Mutations in an antibody Fv against a bacterial CENP-V/GFA domain-containing protein

Target sequence: MTTTGGCYCGEIRYEADGEPVMKGECHCRECQYLTGGQANDFMAMPTAGFRYTKGEPKKFKRSDLDHAVTREFCGTCGTHILTRSPALPDAVILKVGSLDDTSLFGQPQVVMQTADAPSFHHIPEGIPSFERFPG

Starting Fv: VH: EVQLVQSGAEVKKPGSSVKVSCKASGYTFKNYNISWVRQAPGQGLEWMGEIRPLLGTTYYAQKFQGRVTITADESTSTAYMELSSLRSEDTAVYYCARGELFLPSALGYWGQGTLVTVSS VL: NFMLTQPHSVSESPGKTVTISCTRSSGNIGFQSVQWYQQRPGSAPTTVIYRNSDRHSGVPDRFSGSIDSSSNSASLTISGLKTEDEADYYCQSGDVSINTLVFGGGTKLTVL

Predicted structure:
């Protein structure tokens, strides 16, 4: 299965082979900054199957944090594409908003970081939810 | 504090089945994966499959597809591995090991092992 | 669909440093985390290194792990060797796209 996507302006395109490792929804403050205030819906996709087919993303990594994630986004239109975590080298955290077909996400399998959720976030019913991470 | 305690050694005849249990304690069972790994005498480690209780999924190594069944009982925090159509080359120590949901390739804690001997 | 190749055995004197290699036959070693396990005779494996270089709880800092993309390999390095380090060591990685874990063949470490 090949999943396709890119940024709003079309300068960045990608392909992602394989099935999602996990489909999740994160309510943490970092995600809220990136989404403009909503939770972040993501598909963790195998790193080995991911490739940019057009353009190069701009990257951001906090230099003041141990094990900081790298965030990749379009430098022209700001669309967030994915996050790479040194804690999870096996997958890229693909942002659902960058998918060509957003229906591939369906529903999250797990919801996390609800402790940061402001009152206007909706937490899906019937899905395992965690104040921080499972564990 | 994390512990995986396995059922005792078994002696089986060729053609029969064995079911090994792995009782987990010291953590929230459904939030972690359980893999099964075996080791024949004098040989290395061989992954058999895993169950992911939170996601409701189970995966098997191609070599064992059709002969192995991995299950979990969340109410007793116990995982099971059943291997059918036993042969003498299935003689091995069988381990359960706990994996992470987001790092499914990593096994952090191991059971003590269960020796299964297949002989006629 | 891939193999992890380790030397069959390595040996070194107490107090010295040893490095055990783990070469991935196909696919990029950097795209799948590498773990290292220690197994003493008659005992279950224990986790030494996970996520390429992170030490598991209780593992001394003289154990370290690394990745080398140019040789498509991982390494376990044990400095200040002690006689209790004598064991079999296994590297392990996977192919997340097919939900498969793969172990290396194992390396017997002898401390002389």
């Amino acid at each position: 299965m090949t999943t396709t996507g890119g940024c709003y302006c079309g300068e960045i395109r990608y392909e992602a082979d394989g099935e999602p490792v996990m489909k999740g929804e994160c309510h943490c403050r970092e995600c809220q900054y990136l989404t403009g205030g909503q939770a972040n819906d993501f598909m963790a996709m195998p790193t080995a199957g991911f490739r940019y087919t057009k353009g190069e993303p701009k990257k951001f990594k906090r230099s003041d944090l141990d094990h900081a994630v790298t965030r990749e986004f379009c430098g022209t239109c700001g669309t967030h594409i994915l996050t790479r975590s040194p804690a999870l080298p096996d997958a890229v955290i693909l942002k659902v908003g960058s998918l060509d077909d957003t229906s591939l996400f369906g529903q999250p399998q797990v919801v996390m970081q609800t402790a940061d959720a402001p009152s206007f976030h909706h937490i899906p019913e019937g899905i395992p939810s965690f104040e921080r991470f499972p564990g | 504090e994390v512990q995986l305690v396995q059922s005792g050694a078994e002696v089986k005849k060729p053609g029969s089945s064995v079911k090994v249990s792995c009782k987990a304690s010291g953590y929230t069972f459904k939030n972690y994966n359980i893999s099964w790994v075996r080791q024949a005498p004098g040989q290395g480690l061989e992954w058999m499959g895993e169950i992911r209780p939170l996601l409701g999924t189970t995966y098997y190594a191609q070599k064992f597809q059709g002969r192995v069944t991995i299950t979990a009982d969340e109410s007793t925090s116990t995982a099971y591995m059943e291997l059918s159509s036993l042969r003498s080359e299935d003689t091995a120590v069988y381990y359960c090991a706990r994996g992470e949901l987001f790092l499914p390739s990593a096994l952090g804690y191991w059971g003590q092992g269960t020796l299964v001997t297949v002989s006629s | 669909n891939f193999m992890l190749t380790q030397p069959h055995s390595v040996s070194e004197s107490p107090g010295k440093t040893v490095t055990i290699s783990c070469t991935r036959s196909s696919g990029n070693i950097g795209f799948q985390s590498v773990q290292w396990y220690q197994q003493r005779p008659g005992s279950a494996p224990t986790t030494v290194i996970y996520r390429n270089s992170d030490r598991h709880s209780g593992v001394p800092d003289r154990f370290s792990g690394s990745i080398d993309s140019s040789s498509n390999s991982a390494s376990l390095t044990i400095s200040g060797l002690k006689t209790e380090d004598e064991a079999d060591y296994y590297c392990q990685s996977g192919d997340v796209s097919i939900n498969t874990l793969v172990f290396g063949g194992g390396t017997k470490l002898t401390v002389l």

In the starting model, the heavy chain covered a largely nonpolar surface that included target Met22, Met112, Pro128, Phe130 and Pro134. The light chain lay against target Pro46, Thr47, Ala48 and Ala87, while heavy Ser105 and light Ser33 hydrogen-bonded to target Asp90. All structures and binding effects described here were computed, not measured. Numbering is sequential along each chain and follows no antibody scheme.

With heavy Leu54Val and light Ser97Leu introduced, predicted affinity fell sharply below that of the starting design, which served as the template. Heavy Leu54 had rested on target Pro128, Phe130 and Pro134, and light Ser97 on target Pro46. The shorter valine may have reached its patch poorly, but the variant could not be placed reliably, and neither mutation was tested alone.

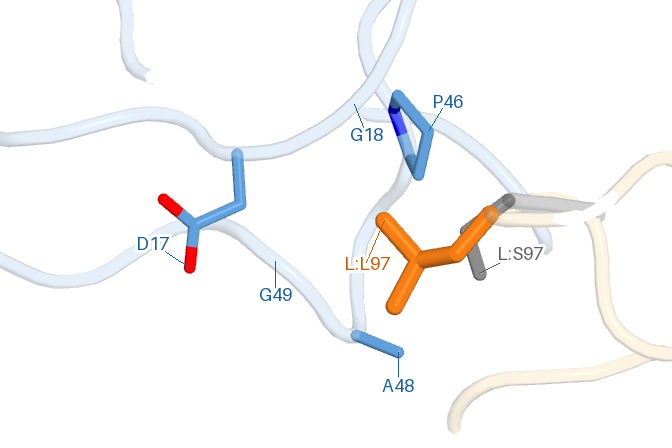
Light Ser97Leu, with the old side chain gray, the new one orange, and target residues including Pro46, Ala48 and Gly49 blue. Dashes in these pictures mark polar contacts in a single prediction; some don't hold up in repeat predictions, and the text doesn't count them.

The predicted affinity class for heavy Leu54Ile, heavy Leu103Tyr and light Phe31Tyr was severely compromised. In the template, heavy Leu103 grazed the target loop from Ala87 to Asp90, and light Phe31 covered target Thr47 and Ala48. The larger, more polar tyrosines might have fitted badly there, although no dependable pose emerged to show it.

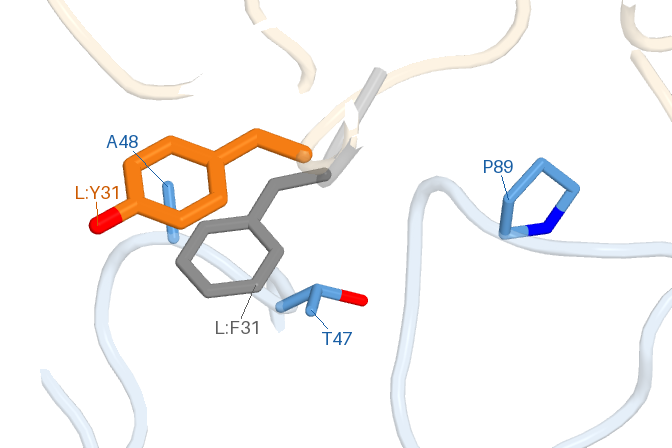
Light Phe31Tyr laid onto the template pose, beside target Thr47, Ala48 and Pro89.

Heavy Leu103Ser, light Arg51Lys and light Ser97Ile together greatly weakened modelled binding. Heavy Leu103 and light Arg51 had both bordered target Ala87, so shortening them may have removed support from that loop. The new contacts were uncertain, and the effect of isoleucine near target Pro46 could not be separated from the rest.

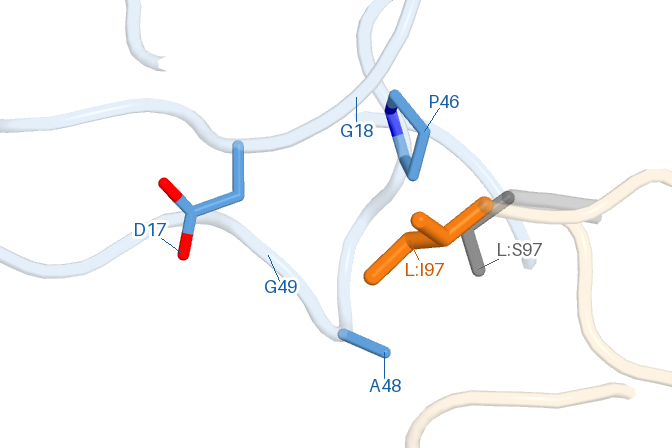
Light Ser97Ile with target Asp17, Pro46, Ala48 and Gly49.

For the variant with heavy Pro53Leu and Leu103Asp, the interface was predicted to bind far worse. Heavy Pro53 had made no consistent contact, but could have shaped its own loop. The aspartate may have been repelled by target Asp90. Without a settled pose, both explanations remained inferences.

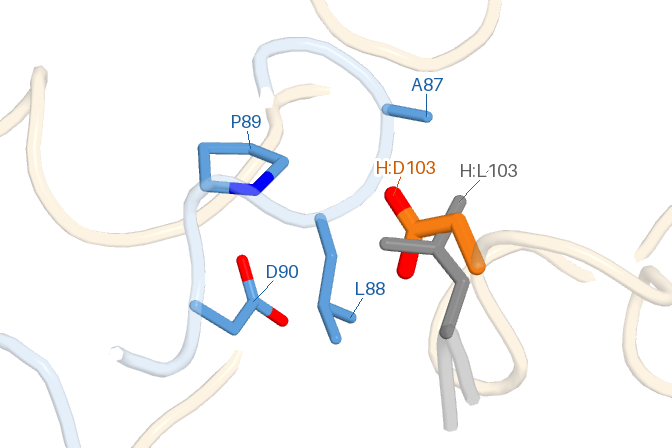
Heavy Leu103Asp overlaid on the template pose, near target Ala87, Leu88, Pro89 and Asp90.

Heavy Arg52Leu with Leu54Ile was computed to be a probable major impairment. Heavy Arg52 had only brushed target Val21, while heavy Leu54 lay on the patch around target Phe130. The mutations removed a charge and moved a side-chain branch, but the old contacts did not explain so large a loss, and no reliable new ones were available.

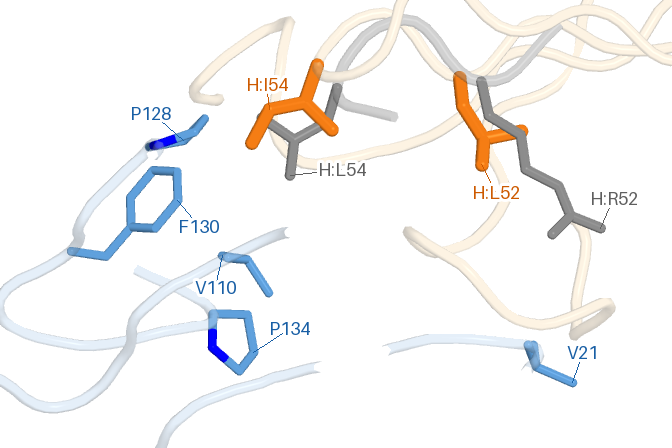
Heavy Leu54Ile and Arg52Leu with target Val21, Val110, Pro128, Phe130 and Pro134.

According to the structural model, heavy Ser105Arg with light Gln32Lys and Arg51Phe greatly decreased binding. Heavy Ser105 had hydrogen-bonded to target Asp90, light Gln32 had skimmed it, and light Arg51 had met target Ala87. Added positive charge near the aspartate did not yield a well-defined complex. Arginine was perhaps too long to replace the hydroxyl, though either light mutation could also have contributed.

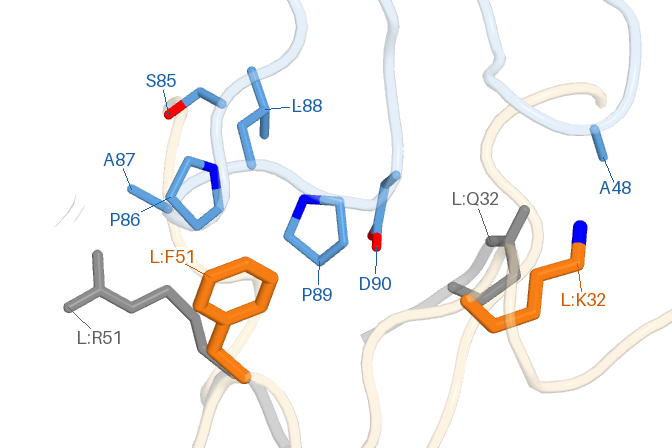
Light Arg51Phe and Gln32Lys laid onto the template pose, with target Ala48 and Ser85 through Asp90.

With heavy Leu103Asp and light Ser53Lys introduced, expected affinity fell steeply. Light Ser53 had no stable contact to lose, and the variant's placement was unresolved. This repeat loss with heavy Asp103 strengthened the suspicion that an acid did not suit the loop around target Asp90.

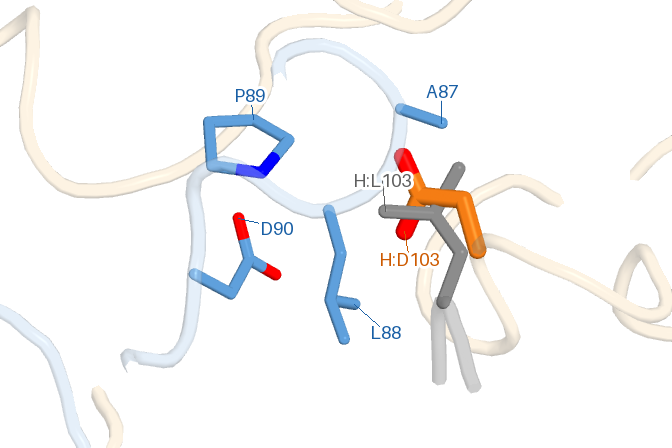
Heavy Leu103Asp superimposed on the template pose, beside target Ala87 through Asp90.

For heavy Asn31Arg with Thr57Ile, predicted affinity was classed as compromised. Heavy Asn31 had sat against target Phe130 and Pro134, whereas heavy Thr57 had no regular partner. A long, charged arginine may have suited those rings less well, but the pose was too uncertain to tell. The starting design remained the template.

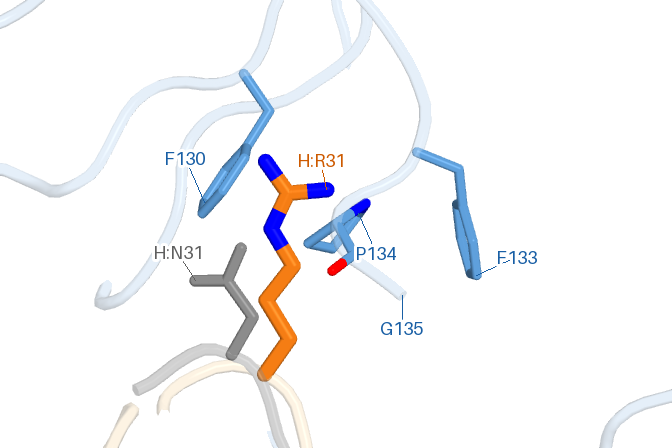
Heavy Asn31Arg with target Phe130, Phe133, Pro134 and Gly135.

Heavy Phe102Leu with light Ser97Ile improved predicted binding. Heavy Leu102 kept the phenylalanine's contact with target Met22 and exchanged target Met112 and Pro134 for Leu88. Light Ile97 reached beyond target Pro46 to Ala48 and Gly49, plausibly burying nonpolar surface that serine had left exposed. The same isoleucine had appeared in a losing variant, so the accompanying mutations evidently mattered. This variant became the template.

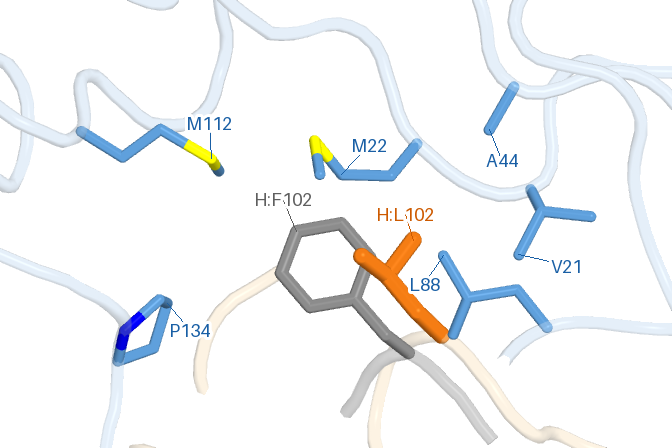
Heavy Phe102Leu among target Met22, Leu88, Met112 and Pro134.

The variant carrying heavy Leu54Ile, light Val96Ile and light Ile97Ser was modelled to bind far worse. Heavy Leu54 had contacted target Val110, Pro128 and Phe130 in the new template, but isoleucine retained only Pro128. Light Ser97 gave up target Ala48 and Gly49 and scarcely reached Pro46. Heavy residues 102 to 104 also lost their packing against target Leu88 to Asp90. Light Ile96 gained target Val21 and heavy Leu101 gained target Pro134, apparently too little to compensate. The template was kept.

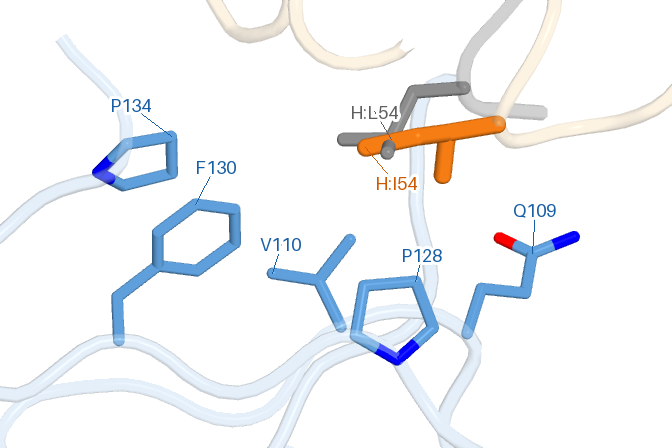
Heavy Leu54Ile with target Val110, Pro128 and Phe130.

Heavy Leu55Asp with light Phe31Met came out of the calculation as a probable severe impairment and was dropped. Heavy Leu55 had leaned on target Gln109, and light Phe31 on target Thr47 and Ala48. Partly burying a carboxylate in place of leucine could have been costly, but there was no trustworthy pose from which to apportion the loss.

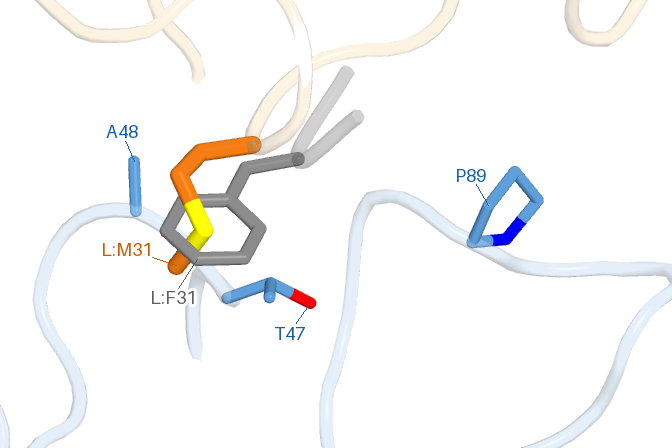
Light Phe31Met beside target Thr47, Ala48 and Pro89.

According to the model, heavy Leu54Ile with light Gln32Asn and Val96Leu increased binding. Each position kept its partners: heavy Ile54 met target Val110, Pro128 and Phe130, light Asn32 grazed target Ala48 and Asp90, and light Leu96 lay on target Pro46 and Asp90. Elsewhere, heavy Leu101 replaced heavy Asn31 on target Pro134, light Ile97 reached target Asp17, and heavy Leu103 and Pro104 released target Pro89 and Asp90. The gain may have reflected a subtle reseating. Heavy Ile54, previously seen only in losing combinations, was tolerated here, and all three mutations entered the template.

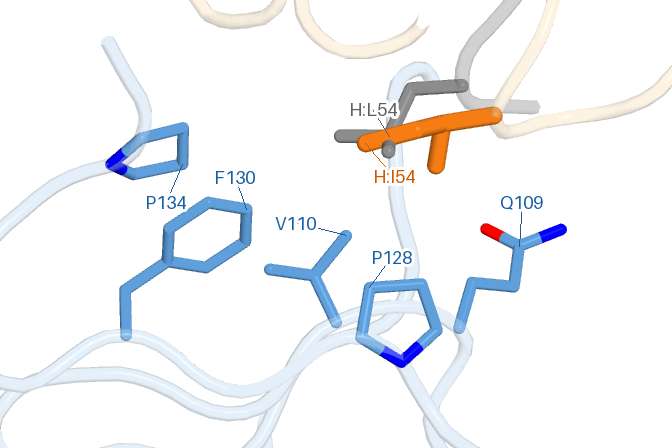
Heavy Leu54Ile with target Gln109, Val110, Pro128, Phe130 and Pro134.

With heavy Lys30Asn and Ser105Thr introduced, computed affinity rose. Heavy Asn30 lost the lysine's faint contact with target Pro128, while heavy Thr105 preserved the hydrogen bond to target Asp90. Threonine's methyl group might have steadied the hydroxyl, but the contacts alone did not account for the gain. Both mutations were carried forward.

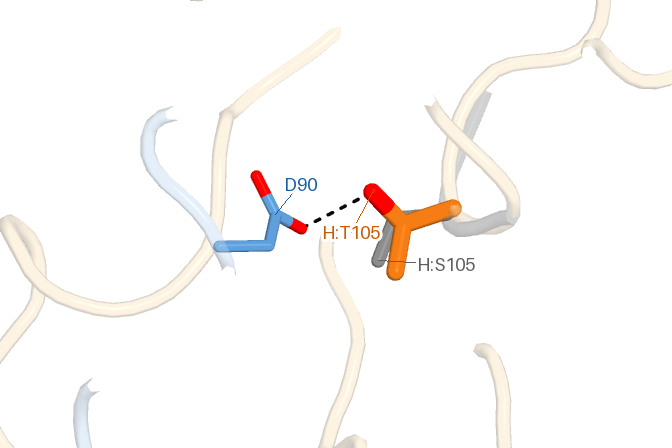
Heavy Ser105Thr beside target Asp90.

The predicted affinity class for heavy Glu100Lys with light Phe31Gly was essentially unaltered. Heavy position 100 had no steady contact with either charge. Light Gly31 only skimmed target Thr47 and Ala48, which the ring had covered, and light Ile97 lost target Asp17. Heavy Asn31 and Ile54 regained target Pro134 and Val110, respectively, possibly offsetting those losses. The template stayed as it was.

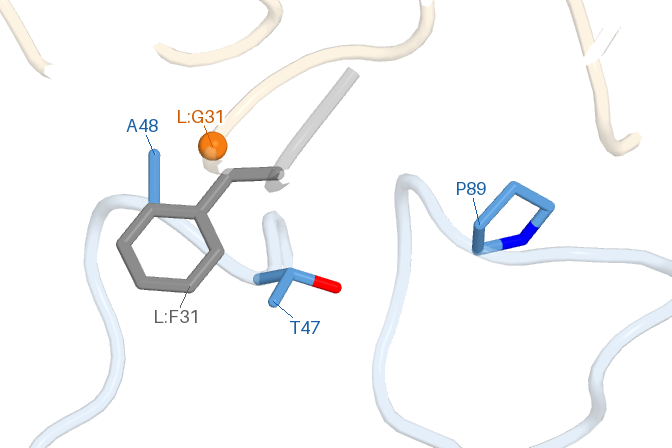
Light Phe31Gly with target Thr47, Ala48 and Pro89.

The best design carried heavy Lys30Asn, Leu54Ile, Phe102Leu and Ser105Thr, with light Gln32Asn, Val96Leu and Ser97Ile. It was predicted to bind far better than the starting Fv, through a confidently modelled interface.

Final Fv: VH: EVQLVQSGAEVKKPGSSVKVSCKASGYTFNNYNISWVRQAPGQGLEWMGEIRPILGTTYYAQKFQGRVTITADESTSTAYMELSSLRSEDTAVYYCARGELLLPTALGYWGQGTLVTVSS VL: NFMLTQPHSVSESPGKTVTISCTRSSGNIGFNSVQWYQQRPGSAPTTVIYRNSDRHSGVPDRFSGSIDSSSNSASLTISGLKTEDEADYYCQSGDLIINTLVFGGGTKLTVL

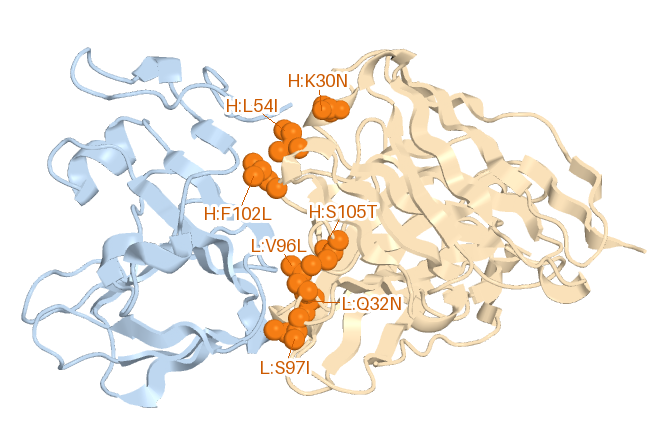
The final complex, with the target pale blue, the binder pale orange, and side chains that differ from the start as orange spheres.

Overall, the predictions favored aliphatic packing around a small polar anchor. That anchor was target Asp90, held by short hydroxyl-bearing residues at heavy 105 and light 33. Leucine at light 96 and isoleucine at light 97 covered target Pro46, and leucine or isoleucine at heavy 54 covered target Pro128 and Phe130. Heavy Leu55, Leu101, Leu103 and Pro104 met target Gln109, Pro134, Leu88 and Val21, respectively. Heavy Asn31, heavy Tyr32 and light Arg51 added contacts with target Phe130, Gly135 and Ala87. The ring of light Phe31 appeared dispensable in at least one combination, and heavy Leu102 was retained without being among the final contacts.

The predictions disfavored variants with aspartate at heavy 55 or 103, serine or tyrosine at heavy 103, arginine at heavy 31 or 105, or valine at heavy 54. Because every variant combined mutations, these preferences applied most securely to the combinations tested.